The target was the regulatory domain protein from Caldicellulosiruptor.

Target sequence: MKKIELLKQDMDKVIKEIFMIAIDILGGPKKLVEYKRLTWLASLMEAIFVIYLHNEENKSADEIAEFLGISSQTAKTILQSKPEYAQMKLENSESSEKTHIAGGIAKIAYKKWKEENEKGSMAV

Starting minibinder sequence: SDEEEEAFKRLLAAFSKALKKLFGSYEDALNKAESDEEKQEAADKFLEDIVDELLKLFKEDRKQ

Folding the sequences together gives this model.
Amino acid sequence: MKKIELLKQDMDKVIKEIFMIAIDILGGPKKLVEYKRLTWLASLMEAIFVIYLHNEENKSADEIAEFLGISSQTAKTILQSKPEYAQMKLENSESSEKTHIAGGIAKIAYKKWKEENEKGSMAV
Amino acid sequence: SDEEEEAFKRLLAAFSKALKKLFGSYEDALNKAESDEEKQEAADKFLEDIVDELLKLFKEDRKQ
């Protein structure tokens, strides 16, 4: 019980940090308001959870889907997203593939977070 | 599944409702801001409040 609650508290802090990096990638709070798609941020949070659980906790798409209460196909789509492609599609914003875009942005944000975390952690 | 899609739709509805309130608070803070620093603080708080609300909503879904 305590161990699981402690991990979730640590996870929440990390998810929040990754999300803030993702918002910076998207151009900060001013660009958020201009997008008029603020509810899309829920999809971004979902994607960040998926990427974190896969890379940091080694969960499969099926295990992630069960943990988050989402479909396995949604988790697989996020894990298969391509970060280099996502930013270009977001700028063209007619795509019905918003989960792919959120997954790509989440991967970029996760990589940036990992680099910053490794600097701090590996400086030991 | 349809249950998972309905749960996410409920999360989106709750988030949309919270966004209206958070955006109103953000606009109020911007209107009162007298410096670029205060405008930046308002924007930072708006972002923080958005993130905290999303985390809260996702955690509520996982408690079952």
């Amino acid at each position: 019980m305590k161990k699981i609650e402690l991990l979730k508290q640590d996870m929440d802090k990390v998810i929040k940090e990754i999300f803030m990096i993702a918002i910076d990638i998207l151009g900060g709070p001013k660009k958020l308001v201009e997008y008029k798609r603020l509810t899309w941020l829920a999809s971004l949070m979902e994607a960040i959870f998926v990427i974190y659980l896969h890379n940091e906790e080694n969960k499969s798409a099926d295990e992630i889907a069960e943990f988050l209460g989402i479909s396995s196909q949604t988790a697989k789509t996020i894990l298969q997203s391509k970060p280099e492609y996502a930013q270009m599609k977001l700028e063209n914003s007619e795509s019905s593939e918003k989960t792919h875009i959120a997954g790509g942005i989440a991967k970029i944000a996760y990589k940036k977070w990992k680099e910053e975390n490794e600097k701090g952690s590996m400086a030991v | 599944s349809d249950e998972e899609e309905e749960a996410f739709k409920r999360l989106l509805a709750a988030f949309s409702k919270a966004l209206k309130k958070l955006f109103g608070s953000y606009e109020d803070a911007l209107n009162k801001a007298e410096s670029d620093e205060e405008k930046q603080e308002a924007a930072d708080k708006f972002l923080e409040d958005i993130v905290d609300e999303l985390l809260k909503l996702f955690k509520e879904d996982r408690k079952q």

All structures and binding outcomes described here were computer predictions, and none was measured in the laboratory.

The first design carried F8->V in the binder's first helix, and its predicted binding was much weaker. In the starting binder, which served as the parent, the ring of F8 lay against target E46. With valine there, the binder could not be placed reliably on the target. A short, branched side chain probably could not cover the same surface, and phenylalanine was kept.

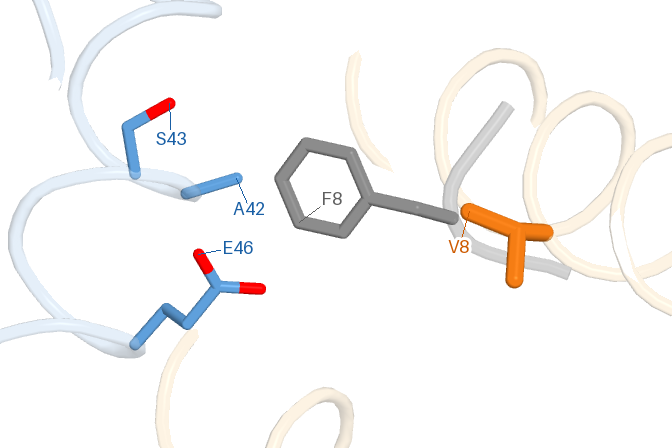
F8->V, overlaid on the parent's pose near target A42, S43 and E46, with the old side chain in gray, the new one in orange and target residues in blue. Throughout, dashed lines are the polar contacts of just the one model drawn; only those that persist from model to model count as bonds in the text.

Y26->D + E48->R was expected to reduce affinity sharply. Binder Y26, in the first helix, had grazed target V33, while E48, in the second, had formed a salt bridge with target K16. The variant had no dependable bound structure and was dropped. Arginine may have been repelled by K16, and aspartate was a poor chemical match for valine, but the pair did not show which mattered more.

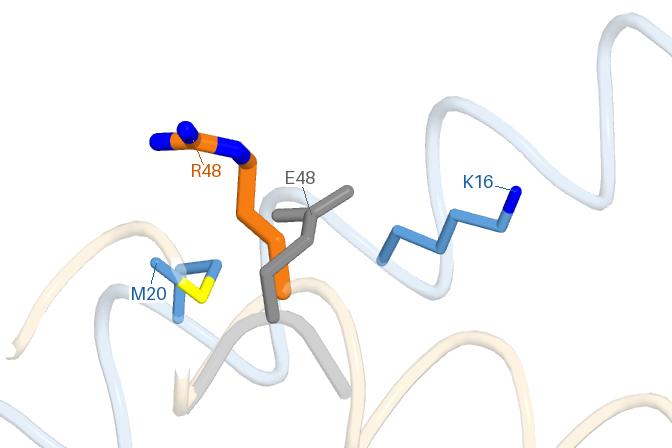
The E48->R substitution beside target K16 and M20.

With A43->M + E48->W, both in the second helix, the modelled interaction was about as strong as before. Methionine kept alanine's contact with target P29 and also reached K30. Tryptophan gave up the salt bridge and rested against target K16 and M20. Added nonpolar contact may have made up for the lost charge pair, but the parent stayed in place.

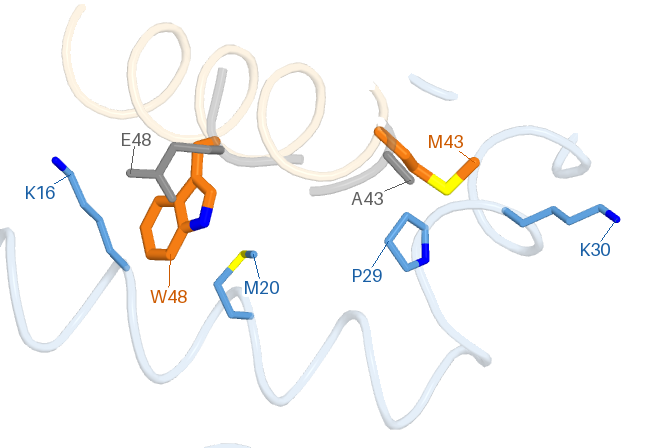
E48->W and A43->M with target K16, M20, P29 and K30.

E4->P + L19->E also left predicted binding essentially unchanged. Near the start of the first helix, where proline is relatively easy to accommodate, position 4 moved from target G69 and I70 to I70 and S71. Further along, glutamate 19 kept leucine's contact with target L38 but lost T39, as did binder F15. The effects could have been small or could have cancelled, and neither substitution was retained.

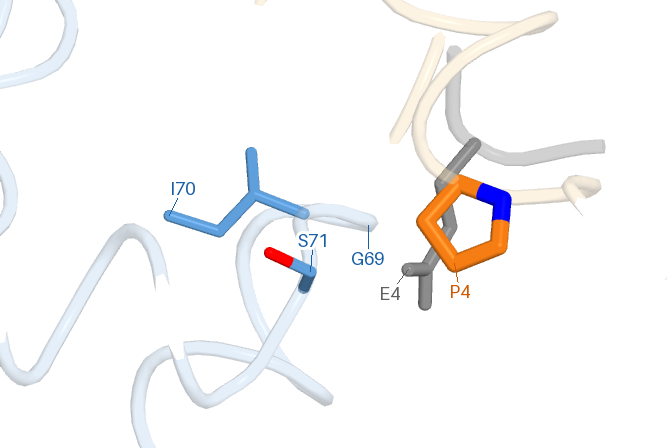
E4->P next to target G69, I70 and S71.

The combination S1->P + E48->K was predicted to impair binding. The binder's terminal serine had only brushed target S71, and neither new residue held a lasting contact. The salt bridge to target K16 disappeared, binder F15 and L19 left T39, and binder L55 exchanged I15 for D12. Placing one lysine near another was a plausible cause, although the proline's share was unknown. The design was set aside.

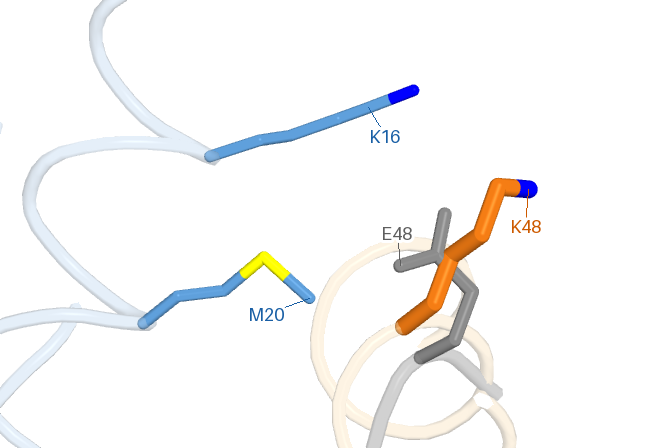
E48->K near target K16 and M20.

For L55->D, in the second helix, no clear change in affinity was expected. Leucine had sat among target I15, K16, M45 and F49, whereas aspartate formed a salt bridge with K16 and lost the nonpolar contacts. The binder also adopted a different pose, so the result was not evidence that the original site accepted a charge. The parent kept its leucine.

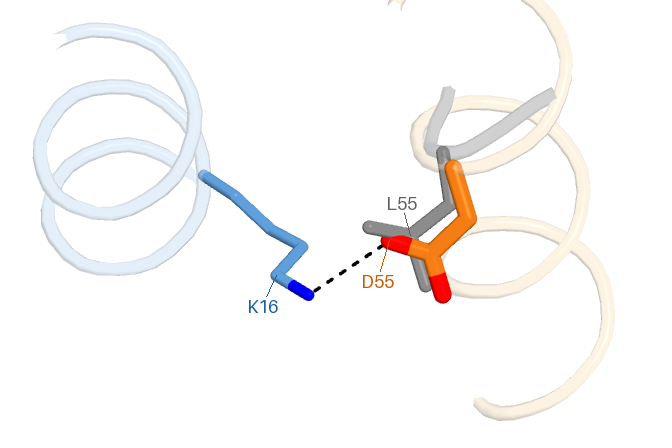
L55->D and target K16, with the parent overlaid on the new pose.

The modelled interaction became far weaker with F8->L + L12->M. These positions lay a turn apart in the first helix, where F8 had met target E46 and L12 had lightly touched T39 and A42. No trustworthy complex emerged, and the pair was discarded. Both replacements were hydrophobic, suggesting that shape mattered here as well as greasiness.

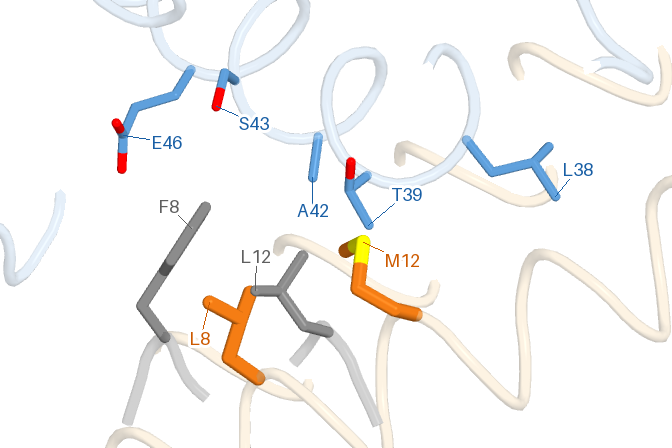
L12->M and F8->L facing target L38, T39, A42, S43 and E46.

L11->W was predicted to impair binding severely. This leucine in the first helix had made only a glancing contact with target A42, and the tryptophan variant had no well-defined binding mode. The old contact offered little explanation, though the large ring may have crowded the interface or the binder's own core. Leucine remained.

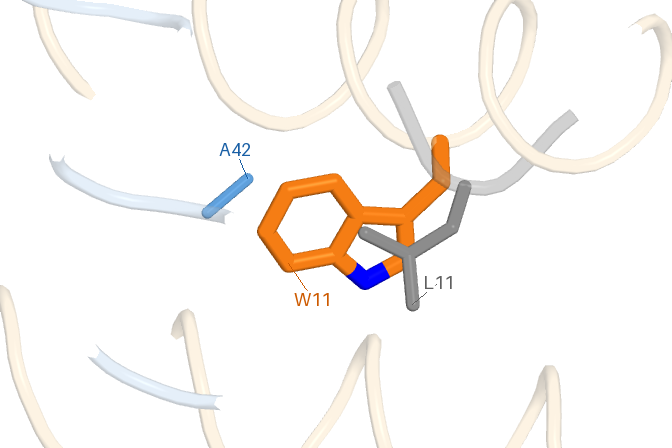
L11->W beside target A42.

Predicted binding was weaker for F8->L + D52->N. The pair removed the ring that lay on target E46 and neutralized an aspartate in the second helix that had paired with target K16. The binder's position was again uncertain, and the parent was retained. Every design so far with a smaller residue at position 8 had lost predicted affinity, although leucine had never been tried alone.

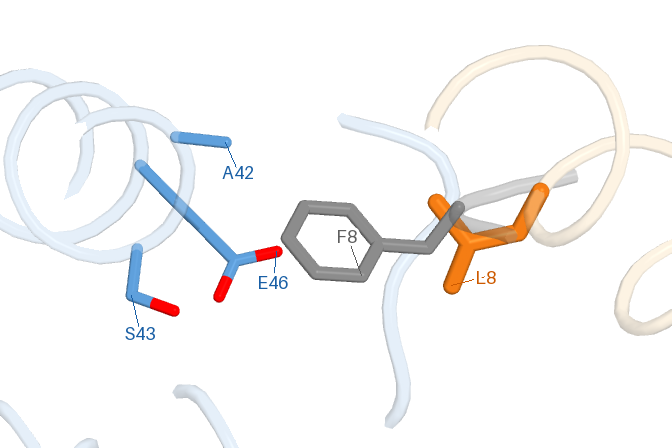
F8->L near target A42, S43 and E46.

F23->R, in the first helix, was expected to enhance affinity greatly. Phenylalanine had rested against target V33, whereas arginine only skimmed V33, Y35 and L38. Elsewhere, binder Q40 gained contact with target K30, and binder L47 lost M20. These modest changes did not readily explain so large an effect, though a flexible, polar side chain may have suited this edge of the site better. This design became the parent.

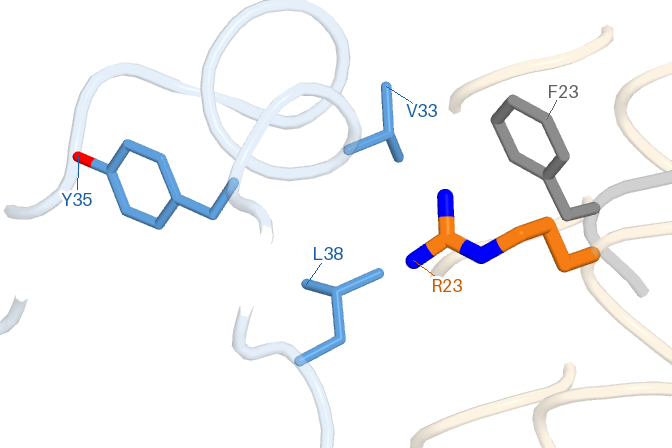
F23->R with target V33, Y35 and L38.

On the new parent, Y26->D made the modelled interaction much weaker. Tyrosine had by then settled against target V33, and aspartate made no persistent contact. Binder L30 met V33 instead, and binder L47 picked up target F19 and M20, without making up the loss. A short, charged group was probably a poor cover for valine, so tyrosine stayed. This substitution might also have accounted for the earlier result of Y26->D + E48->R.

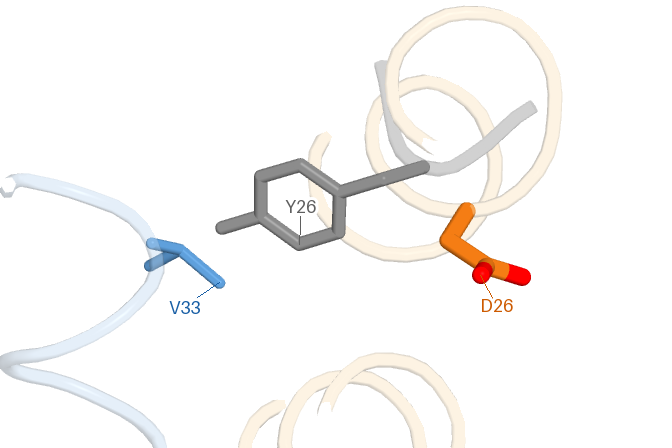
Y26->D opposite target V33.

A large drop in affinity was expected from L54->F. Leucine, in the second helix, had nestled among target F19, L41, A42 and M45. Phenylalanine reached only M45 and F49, and the pose shifted. Binder F8, L12 and L19 found new partners, while contacts with target T39 and K30 were lost. The ring was probably too bulky for the leucine's pocket, and it was not adopted.

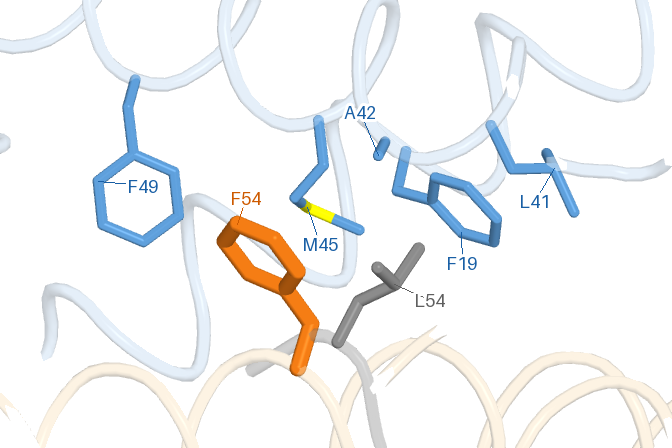
L54->F among target F19, L41, A42, M45 and F49.

F58->E was predicted to impair binding. A turn further along the second helix, phenylalanine had covered target M45, E46 and F49, of which glutamate retained only F49. The likely costs were lost nonpolar surface and a negative charge brought close to target E46. The parent was unchanged.

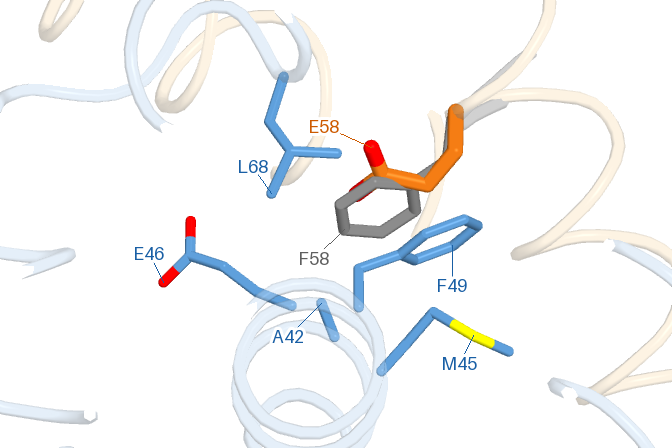
F58->E with target A42, M45, E46, F49 and L68.

With Y26->I + F58->R, predicted binding was far weaker. The design removed the ring on target V33 and the ring on M45, E46 and F49, and it yielded no reliable pose. Arginine might in principle have paired with target E46, and isoleucine was still hydrophobic, yet the combination fared badly. The two effects could not be separated, and both aromatic residues were kept.

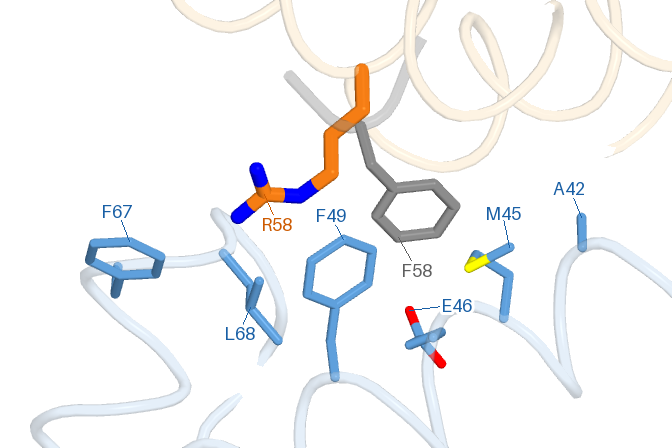
F58->R near target A42, M45, E46, F49, F67 and L68.

E4->P + A7->K, early in the first helix, was predicted to improve binding. Proline again traded target G69 and I70 for I70 and S71, while lysine, like the alanine before it, only brushed G69. Binder F8 gained target A42, L47 regained M20, and A43 lost K30. The helix may have seated more favorably, but since proline had been neutral alongside L19->E, neither substitution could be credited alone. Both passed into the next parent.

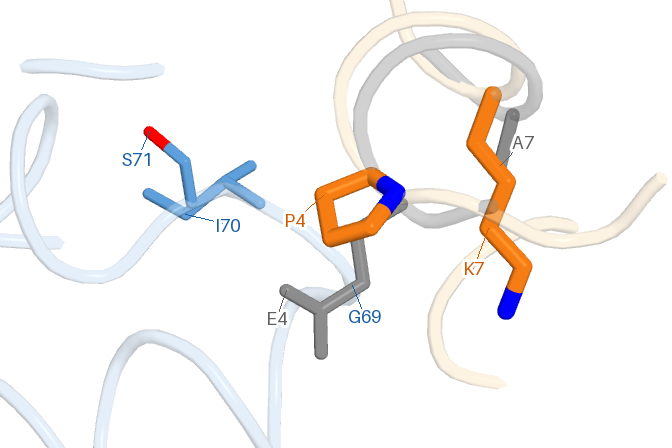
E4->P and A7->K beside target G69, I70 and S71.

The modelled interaction hardly changed with E27->K + L47->F. Binder position 27, in the first helix, stayed clear of the target with either side chain. In the second helix, leucine 47 had touched target M20, I23 and P29. Phenylalanine gave up M20 but extended to L32, V33, L38 and L41, and binder A43 recovered target K30. Broader contact did not by itself guarantee a predicted gain, and the pair was not carried forward.

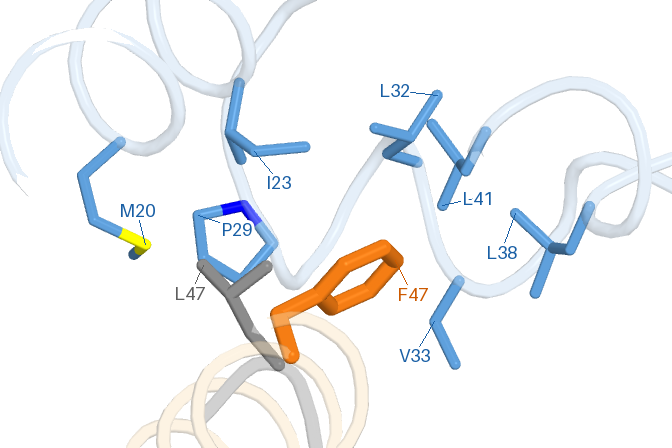
L47->F among target M20, I23, P29, L32, V33, L38 and L41.

Predicted binding was stronger for F8->W + L47->F. Tryptophan kept position 8's contacts with target A42 and E46 and added S43, while F47 filled the same hydrophobic patch as in the previous design. Binder R23 gained a hydrogen bond to the backbone of target V33, and binder A43 and K63 met target K30 and E66, respectively. The contrast with E27->K + L47->F suggested a role for the larger ring at position 8, but tryptophan was never tried alone. This design became the parent.

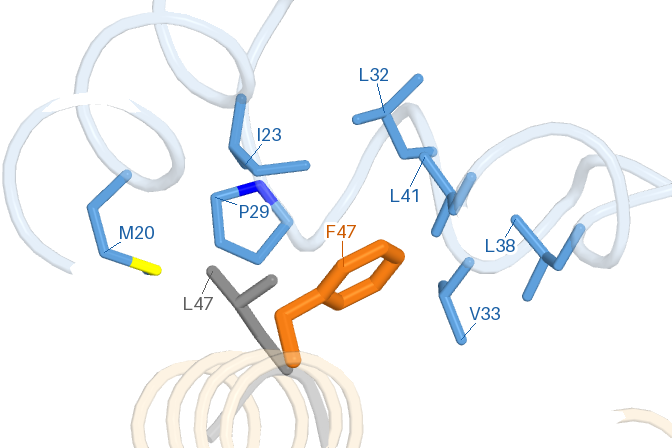
L47->F with target M20, I23, P29, L32, V33, L38 and L41.

L55->F was expected to reduce affinity substantially. Leucine had touched target D12, I15, K16, M45 and F49, and phenylalanine kept all but M45. Binder E48 lost its salt bridge with target K16, and binder K63 left E66, although binder K59 gained a salt bridge with D12. Since the smaller aspartate had been tolerated in a different pose, the trouble here was probably bulk that disturbed the neighboring contacts. Leucine was retained.

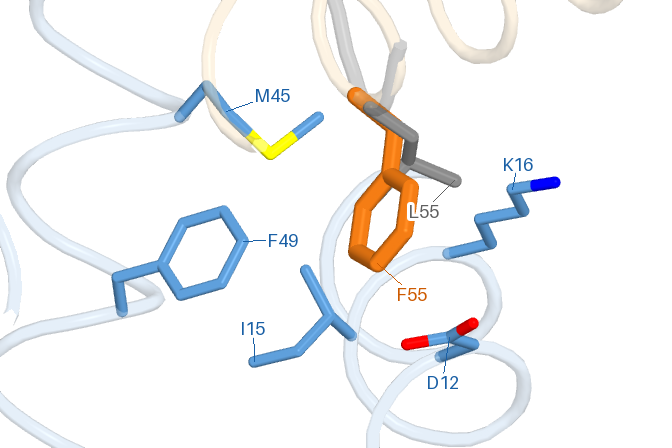
L55->F with target D12, I15, K16, M45 and F49.

E34->K had no appreciable effect on predicted binding. The position lay in the loop between the binder's helices, and neither residue made a stable contact with the target. The charge reversal was presumably too remote to matter, and the parent stood.

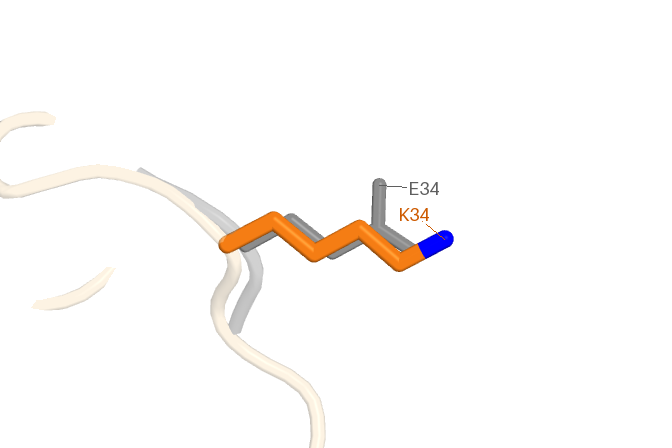
E34->K, with no target residue close enough to be drawn.

The best design overall therefore carried E4->P + A7->K + F8->W + F23->R + L47->F. Its predicted binding was much stronger than that of the starting binder, and its interface was modelled with confidence.

Final sequence: SDEPEEKWKRLLAAFSKALKKLRGSYEDALNKAESDEEKQEAADKFFEDIVDELLKLFKEDRKQ

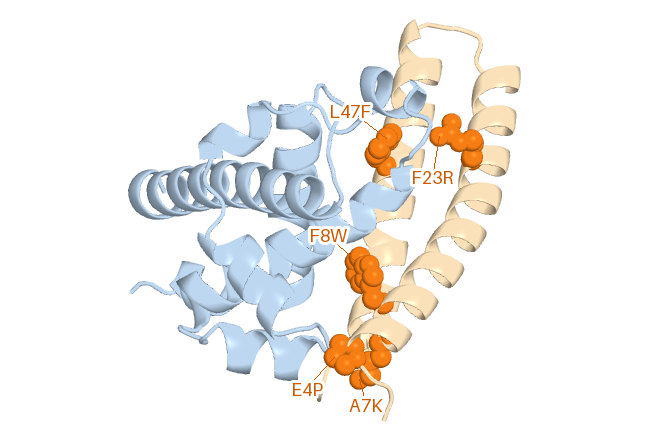
The final complex, with the target in pale blue, the binder in pale orange and the side chains that differ from the start as orange spheres.

Taken together, the predictions favored a hydrophobic face closely fitted to the target's helices. Along the binder's second helix, this meant leucine at 54 against target F19, L41, A42 and M45, leucine at 55 by I15, M45 and F49, and phenylalanine at 58 over M45, E46 and F49. Position 47 accepted leucine or phenylalanine near target I23 and P29. Along the first helix, the predictions favored a large aromatic residue at 8 over target A42 and E46, and tyrosine at 26 against V33. Binder F15, I50 and V51 completed this face, but were never varied.

Around that face, the predictions favored arginine at binder position 23, which brought the largest gain and eventually reached the backbone of target V33, and proline at 4 together with lysine at 7, near target G69 to S71. Acidic residues at binder positions 48 and 52 complemented target K16, although the salt bridge from 48 appeared replaceable by nonpolar contact. The changes to avoid were smaller side chains at 8, bulky rings at 11, 54 or 55, and acidic residues at 26 or 58. A positive charge at 48, facing target K16, also looked unfavorable, though it was only tried alongside other substitutions.